Student: Which surface does the binder cover on our target, the CheY-P phosphatase CheX from Bacillales? The binder is a nanobody.

Target: MSVKESTHITELLNATIKSINNVITMGNTISKPAIVEHTLHLNYGVLIGFVGEIKGKLIITGELEVFSMIGEKLFGMPLEGEMLKSFTGELGNMIAGGISTDIGNQGVEIDITSPTIIEGDSVLSGYKKGIQLQVQLDEAHHFELSLLIDD

Starting design: EVQLVESGGGLVQPGGSLRLSCAASGFTLSNFAMSWVRQAPGKGLEWIGVIFTGGDIYYNPSLKSLVTISRDNSKNTLYLQMNSLRAEDTATYYCARHPSGRSDEENSPGIIWGQGTTVTVSS

This is the structural model for those sequences.
């Protein structure tokens, strides 16, 4: 593992944790990072790409109910259908935008892509290193955030 | 300093129309999801609608026929158009900035609220 890779991953991870805490205004607990080395399985979520000095993807996944709960807390009404998908994209934009801004202030320039909603059983592979955080909202509800880094 | 200032409230007769303004300073309005929320006297908060950063607008289904949200980015101002007003629409109306993970100079955690503007619908 090169010093360059370790530095980028640490900065990206710290920026991610800060961004989650800024966006998720309800109580939450963020897990220690876990390695995802081969494939990532998901059923619903949002994908946002990083381009620039770091290339990779941000993936936010979880049950539809969890995203509906986050959105209802933020907007005071139930989210469903196309509105829920639009919100899931907005959540991705909020978190990824915060990462990009924070890491840019540290001298690492990246841009983010538009969010892509993923629906249905999907398998992502082909990344060099994957790091996953679990964000626990309460006893019954959590979502995962994965950083999939290219080389 | 981040501020939201609502204006345009006042006394209006039933059946009337009113446009509220929310002037934003200290941040670029279009970089944040923005909402209108109201609180009738003695009641809890009732969410009216949201405009997302991409421009999509969603409304509380019970209020959808009464309201229209719009944004003028050149004036950094959010608007709420209300039509066919009734006495039950009497409330204090707030605009709110939703959190963003972006670390702009003026970004802060949590929802940022304006001071509110009061609308009274009375014959």

Tutor: A mostly helical face, where the target's hydrophobic Phe75, Met77, Met83 and Phe87 lie near its polar Ser86 and Glu90. The binder covers it with CDR2, CDR3 and framework residue Trp47. All structures and binding outcomes here are computed, not measured. Numbering is sequential along each chain, with no antibody scheme.

Student: How do the replacements R102L and E106P affect affinity?

Tutor: Predicted affinity decreases. In the binder's CDR3, Arg102 only grazes target Gly97, Gly98 and Thr101, and Glu106 has no lasting contact. The variant cannot be placed reliably, and those sparse contacts don't explain why. The starting design stays.

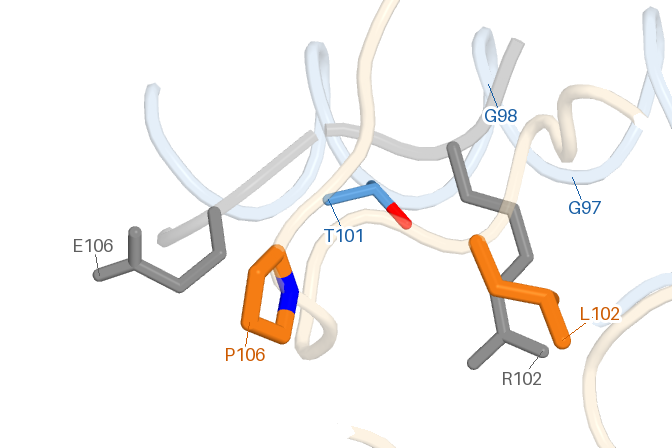
R102L and E106P near target Gly97, Gly98 and Thr101, with old side chains gray, new ones orange and target residues blue. The close-ups each come from a single predicted structure, whose polar contacts are dashed; the text counts only contacts that most of the models share.

Student: Assume P99L and R102S are introduced. Is binding predicted to drop?

Tutor: Yes, it's predicted to drop, so neither is kept. Binder Pro99 rests against target Thr25 beforehand; afterwards the binding position is uncertain. Proline may help shape CDR3, but this step also removes Arg102, so either replacement could be responsible.

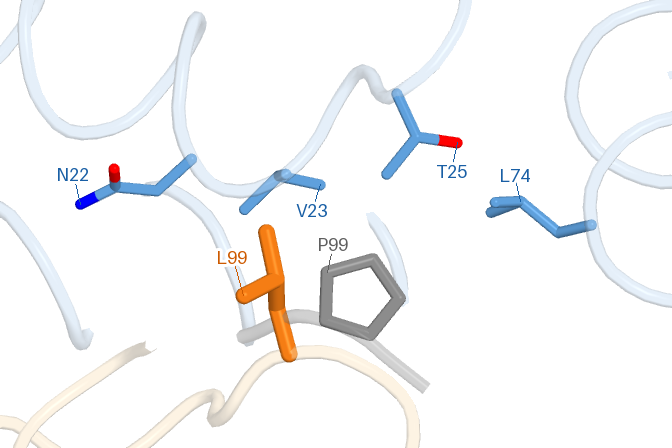
P99L, with the variant laid onto the earlier pose, near target Asn22, Val23, Thr25 and Leu74.

Student: Will F52L and S100N let the binder engage more strongly?

Tutor: No, about as strongly in the prediction. Phe52 in CDR2 lies against target Phe75, Ser86, Phe87 and Glu90, and the smaller leucine no longer reaches Phe87. Binder Asp56 also loses its hydrogen bond to Ser86. Meanwhile Asn100 in CDR3 settles against target Met94, which serine only brushes, perhaps compensating. Neither replacement is carried forward.

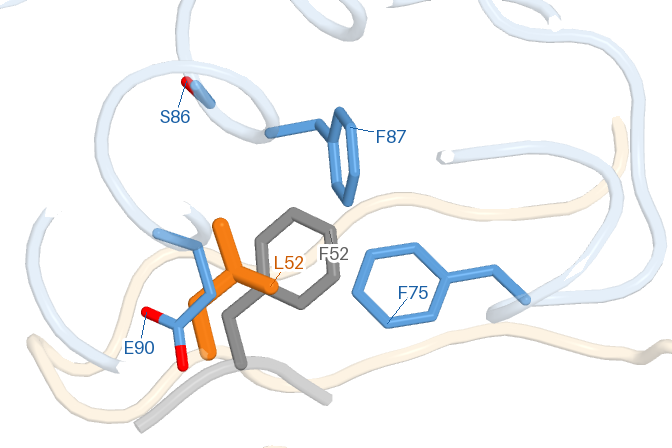
F52L among target Phe75, Ser86, Phe87 and Glu90.

Student: What does S103P do to affinity?

Tutor: It has no discernible predicted effect and is left out. Proline keeps this CDR3 position's contact with target Thr101 and adds Asp102, while binder Trp47 trades target Phe75 for Met83. The contacts seem to shift without net benefit.

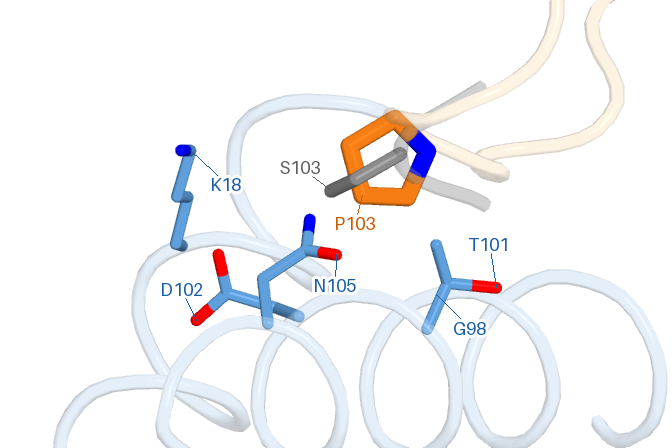
S103P beside target Thr101 and Asp102.

Student: Suppose the next step is G54F. Should we expect binding to drop?

Tutor: No, it's predicted to rise. Gly54 in CDR2 hardly reaches target Glu90, whereas phenylalanine packs against both Glu90 and the target's loop residue Pro115. Binder Thr53 gains a hydrogen bond to target Asn93, and binder Trp47 exchanges target Gly76 for Met83. The ring probably covers surface that glycine leaves exposed. This becomes the best design so far.

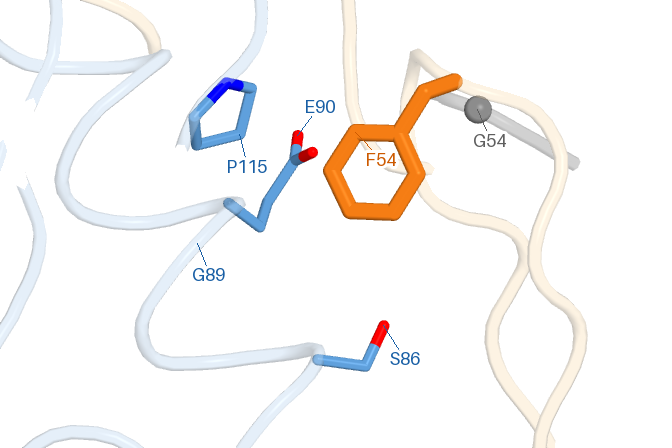
G54F with target Ser86, Gly89, Glu90 and Pro115.

Student: Will adding H98D and R102K strengthen engagement?

Tutor: No, modelled binding is far weaker, and both are discarded. His98 in CDR3 hydrogen-bonds to the backbone of target Leu74 and leans on Phe75, while binder Arg102 now lies against target Gly97. The variant has no dependable placement. A carboxylate may be poorly suited to that hydrophobic spot, but its effect can't be separated from the lysine's.

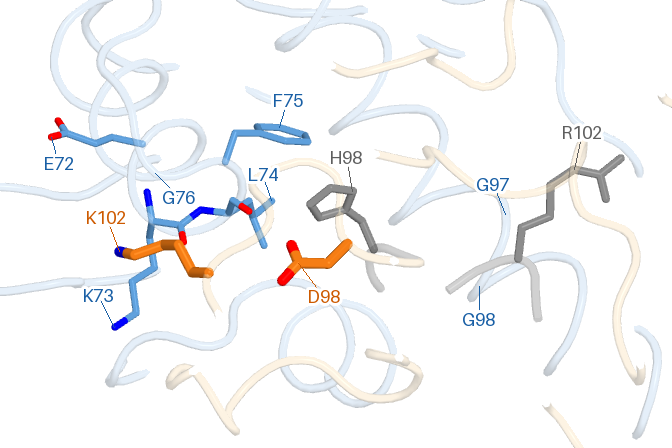
H98D and R102K, with the variant laid onto the earlier pose, near target Leu74, Phe75 and Gly97.

Student: How would you evaluate A33K?

Tutor: Predicted affinity decreases sharply, so alanine stays. Ala33 in CDR1 sits against target Glu90, and with lysine no convincing complex emerges. A positive charge beside glutamate sounds attractive, but there may be too little room for a long side chain.

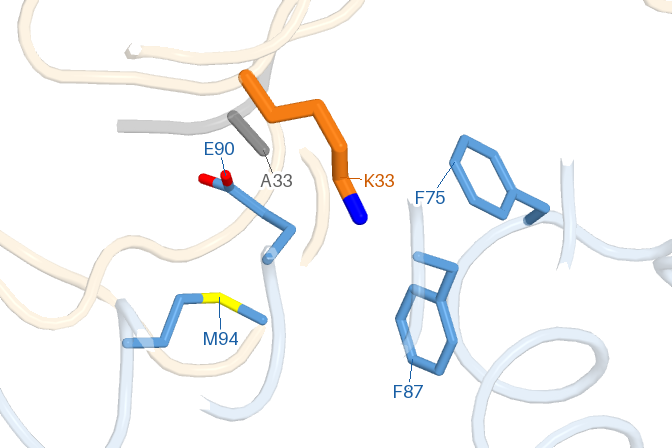
A33K near target Phe75, Phe87, Glu90 and Met94.

Student: With Y58N and P109G, is binding predicted to fall?

Tutor: No, it's predicted to rise, and both join the best design so far. Tyr58 in CDR2 covers target Glu82, Met83 and Ser86; asparagine keeps Met83 and hydrogen-bonds to Ser86. Binder Ala33 gains target Phe75, and binder Phe54 gains Ser86. The binder's Val50 switches from Phe75 to Met77, and its His98 loses the bond to Leu74. Position 109 in CDR3 makes no stable contact either way, though glycine could let the loop adjust. Neither replacement can claim the gain alone.

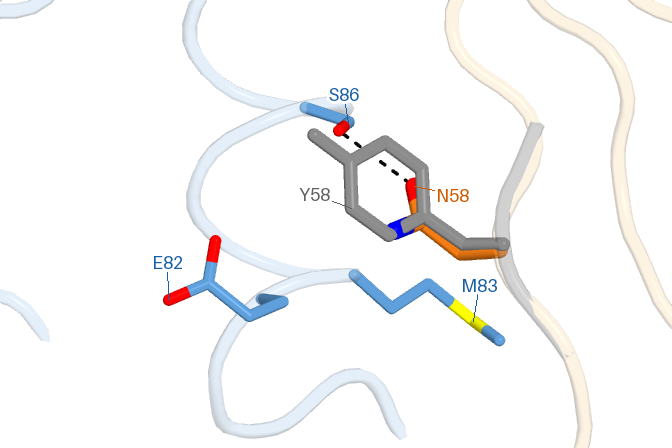
Y58N, with the old binder laid onto the new pose, beside target Glu82, Met83 and Ser86.

Student: Does N58H then make the binder hold more tightly?

Tutor: No, it's expected to hold about as tightly. Histidine preserves the contact with target Met83 and the hydrogen bond to Ser86, and adds packing against Glu82 and Ser86. The extra contact brings no evident advantage, so Asn58 stays.

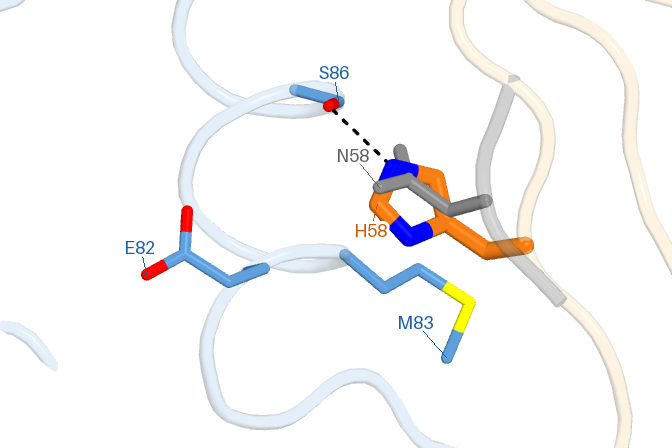
N58H beside target Glu82, Met83 and Ser86.

Student: What is the effect of A33Y on affinity?

Tutor: A large predicted decrease, so it is rejected. Binder Ala33 now touches both target Phe75 and Glu90, and the tyrosine variant finds no trustworthy fit. Since lysine and tyrosine differ chemically yet fare alike, size is the likelier problem.

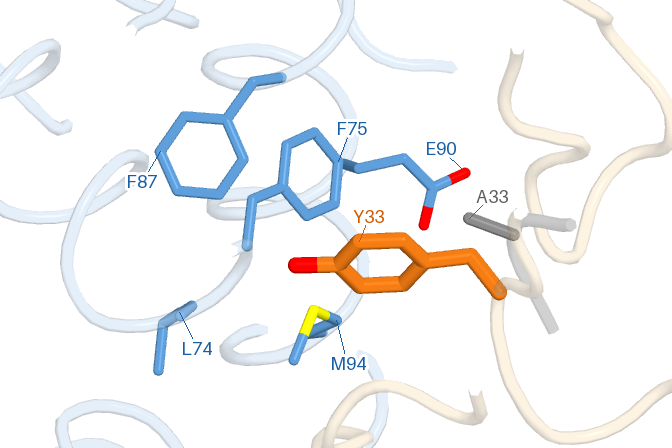
A33Y near target Phe75, Phe87, Glu90 and Met94.

Student: Assume F52M and H98L go in together. Does predicted binding drop?

Tutor: No, it's predicted to stay level. Binder Met52 reaches the same target residues as phenylalanine, and Leu98 touches target Phe75 as histidine does. The binder's Val50 gains target Met83 and its Ser100 gains Glu90, while its Ala33 loses Phe75. Nonaromatic hydrophobic side chains apparently can serve here, at least as a pair, but they aren't adopted.

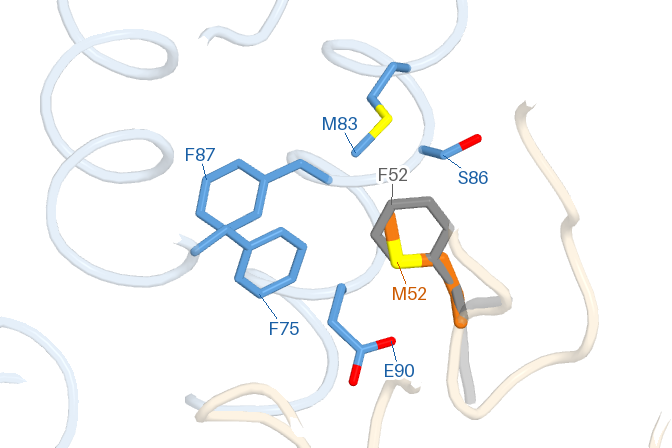
F52M among target Phe75, Ser86, Phe87 and Glu90.

Student: Will I111Y let it engage the target more strongly?

Tutor: No, less strongly, by prediction. Ile111 in CDR3 packs against target Phe75; tyrosine instead contacts Leu74 and hydrogen-bonds to its backbone. Binder Trp47 and Val50 pick up Phe75, but Val50 leaves Met77, and binder Asn58 bonds to the Met83 backbone in place of Ser86. The new hydrogen bonds apparently don't repay the rearrangement, and isoleucine stays.

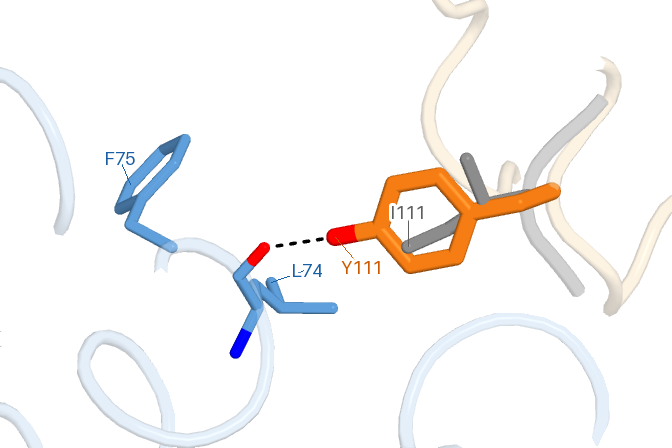
I111Y, with the old binder laid onto the new pose, beside target Leu74 and Phe75.

Student: How does affinity respond to A33M with T53L?

Tutor: Computed affinity decreases, and neither is kept. The side chain of Thr53 in CDR2 hydrogen-bonds to target Glu90 and Asn93; leucine, lacking a hydroxyl, retains only the backbone bond to Glu90. Binder Met33 keeps target Phe75 but trades Glu90 for Met94, and the framework gains contacts with Met77 and Phe75. Lost polar bonds, added bulk at 33, or both could explain the decline.

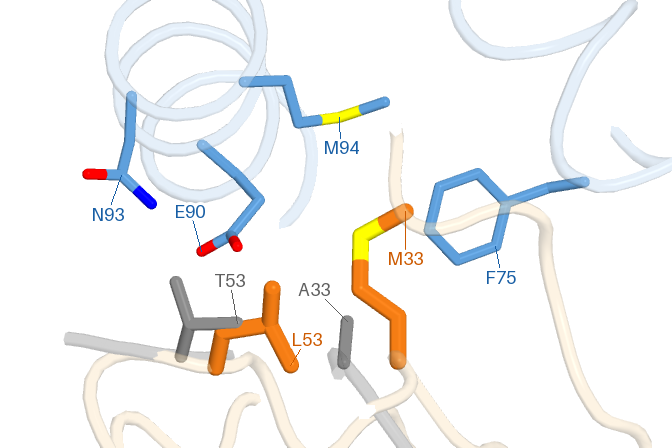
A33M and T53L with target Phe75, Glu90, Asn93 and Met94.

Student: If a step brings F52W and T53I, is binding expected to drop?

Tutor: Yes, it's predicted to drop steeply, so both are set aside. Binder Trp52 keeps phenylalanine's partners. Ile53 still touches target Glu90 but loses every hydrogen bond that threonine makes, including the backbone one. Binder Phe54 also shifts from target Ser86 and Gly89 to Asn93. The missing bonds are a plausible cause, though the larger tryptophan may also displace the loop.

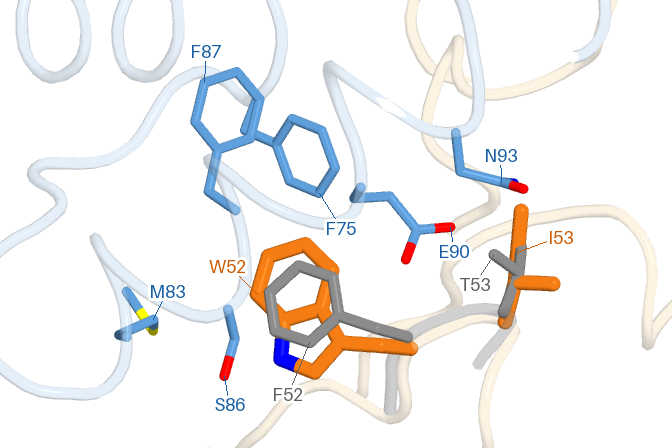
F52W and T53I with target Phe75, Ser86, Phe87, Glu90 and Asn93.

Student: Will N58K and S103Y give stronger engagement?

Tutor: Yes, predicted engagement is stronger, and both enter the best design so far. Binder Lys58 gives up the hydrogen bond to target Ser86 but lies along Glu82, Met83 and Ser86, where its charge may complement the glutamate. Binder position 103 now has no persistent contact as either serine or tyrosine, yet neighbouring Arg102 gains a hydrogen bond to target Thr101. Binder Val50 also gains Met83. Either replacement, or both, could be helping.

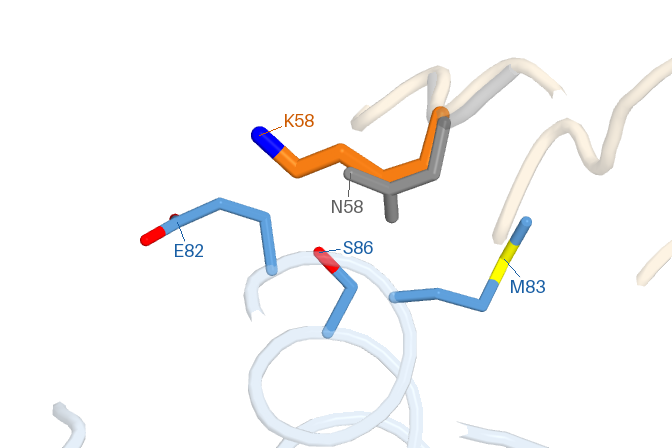
N58K beside target Glu82, Met83 and Ser86.

Student: What effect does V50L have on affinity?

Tutor: None is discernible in the prediction. Val50 in CDR2 already touches target Met77 and Met83. Leucine adds Phe75, as does binder Pro99. The patch seems to accept the larger side chain without rewarding it, so valine stays.

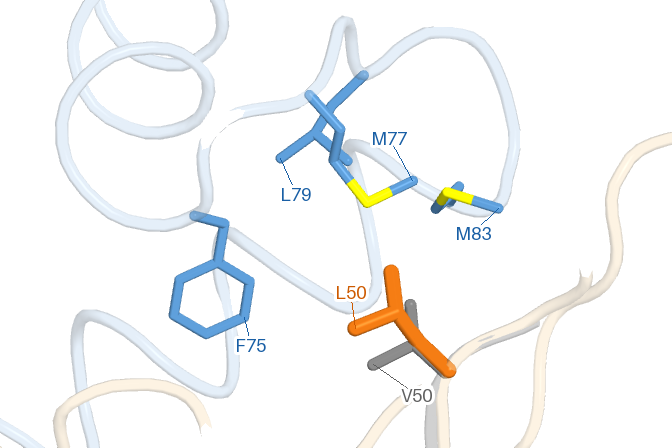
V50L among target Phe75, Met77, Leu79 and Met83.

Student: Which design comes out best overall?

Tutor: The one carrying G54F, Y58K, S103Y and P109G. Its predicted binding is far better than the starting design's, and its interface is modelled with confidence.

Final design: EVQLVESGGGLVQPGGSLRLSCAASGFTLSNFAMSWVRQAPGKGLEWIGVIFTFGDIKYNPSLKSLVTISRDNSKNTLYLQMNSLRAEDTATYYCARHPSGRYDEENSGGIIWGQGTTVTVSS

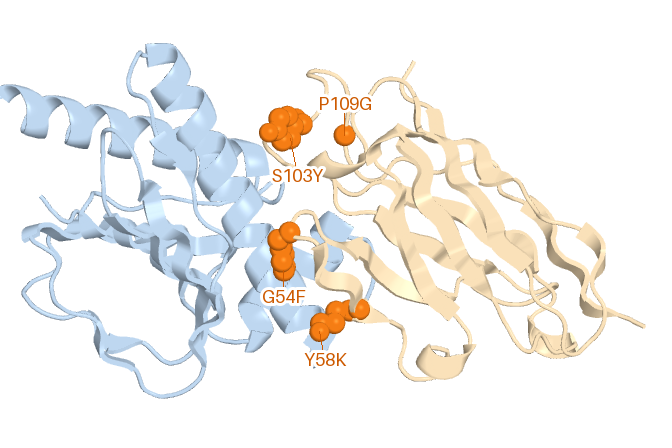
The whole final complex, with the target pale blue, the binder pale orange and side chains that differ from the start as orange spheres.

Student: So what does this target want from a binder?

Tutor: The predictions favor hydrophobic packing around a few hydrogen bonds, led by CDR2. Binder Phe52 spans target Phe75, Met83, Ser86, Phe87 and Glu90, though leucine and methionine appear tolerated there. Phenylalanine at 54, the only replacement shown to help on its own, extends coverage to target Pro115. The binder's Thr53 offers a small hydroxyl side chain to target Glu90 and Asn93, and its Asp56 bonds to Ser86. Position 58 accepts several polar residues, with lysine in the best combination.

Around these, binder Trp47 and Val50 cover target Met77, while binder Ala33, His98 and Ile111 gather at target Phe75. The binder's Arg102 bonds to target Gly97 and Thr101.

The predictions disfavor bulk at 33 and tyrosine at 111. They also argue for keeping Thr53 and Arg102, and for caution with aspartate at 98 or leucine at 99, although that evidence comes only from paired replacements. Extra contacts alone often leave predicted binding unchanged.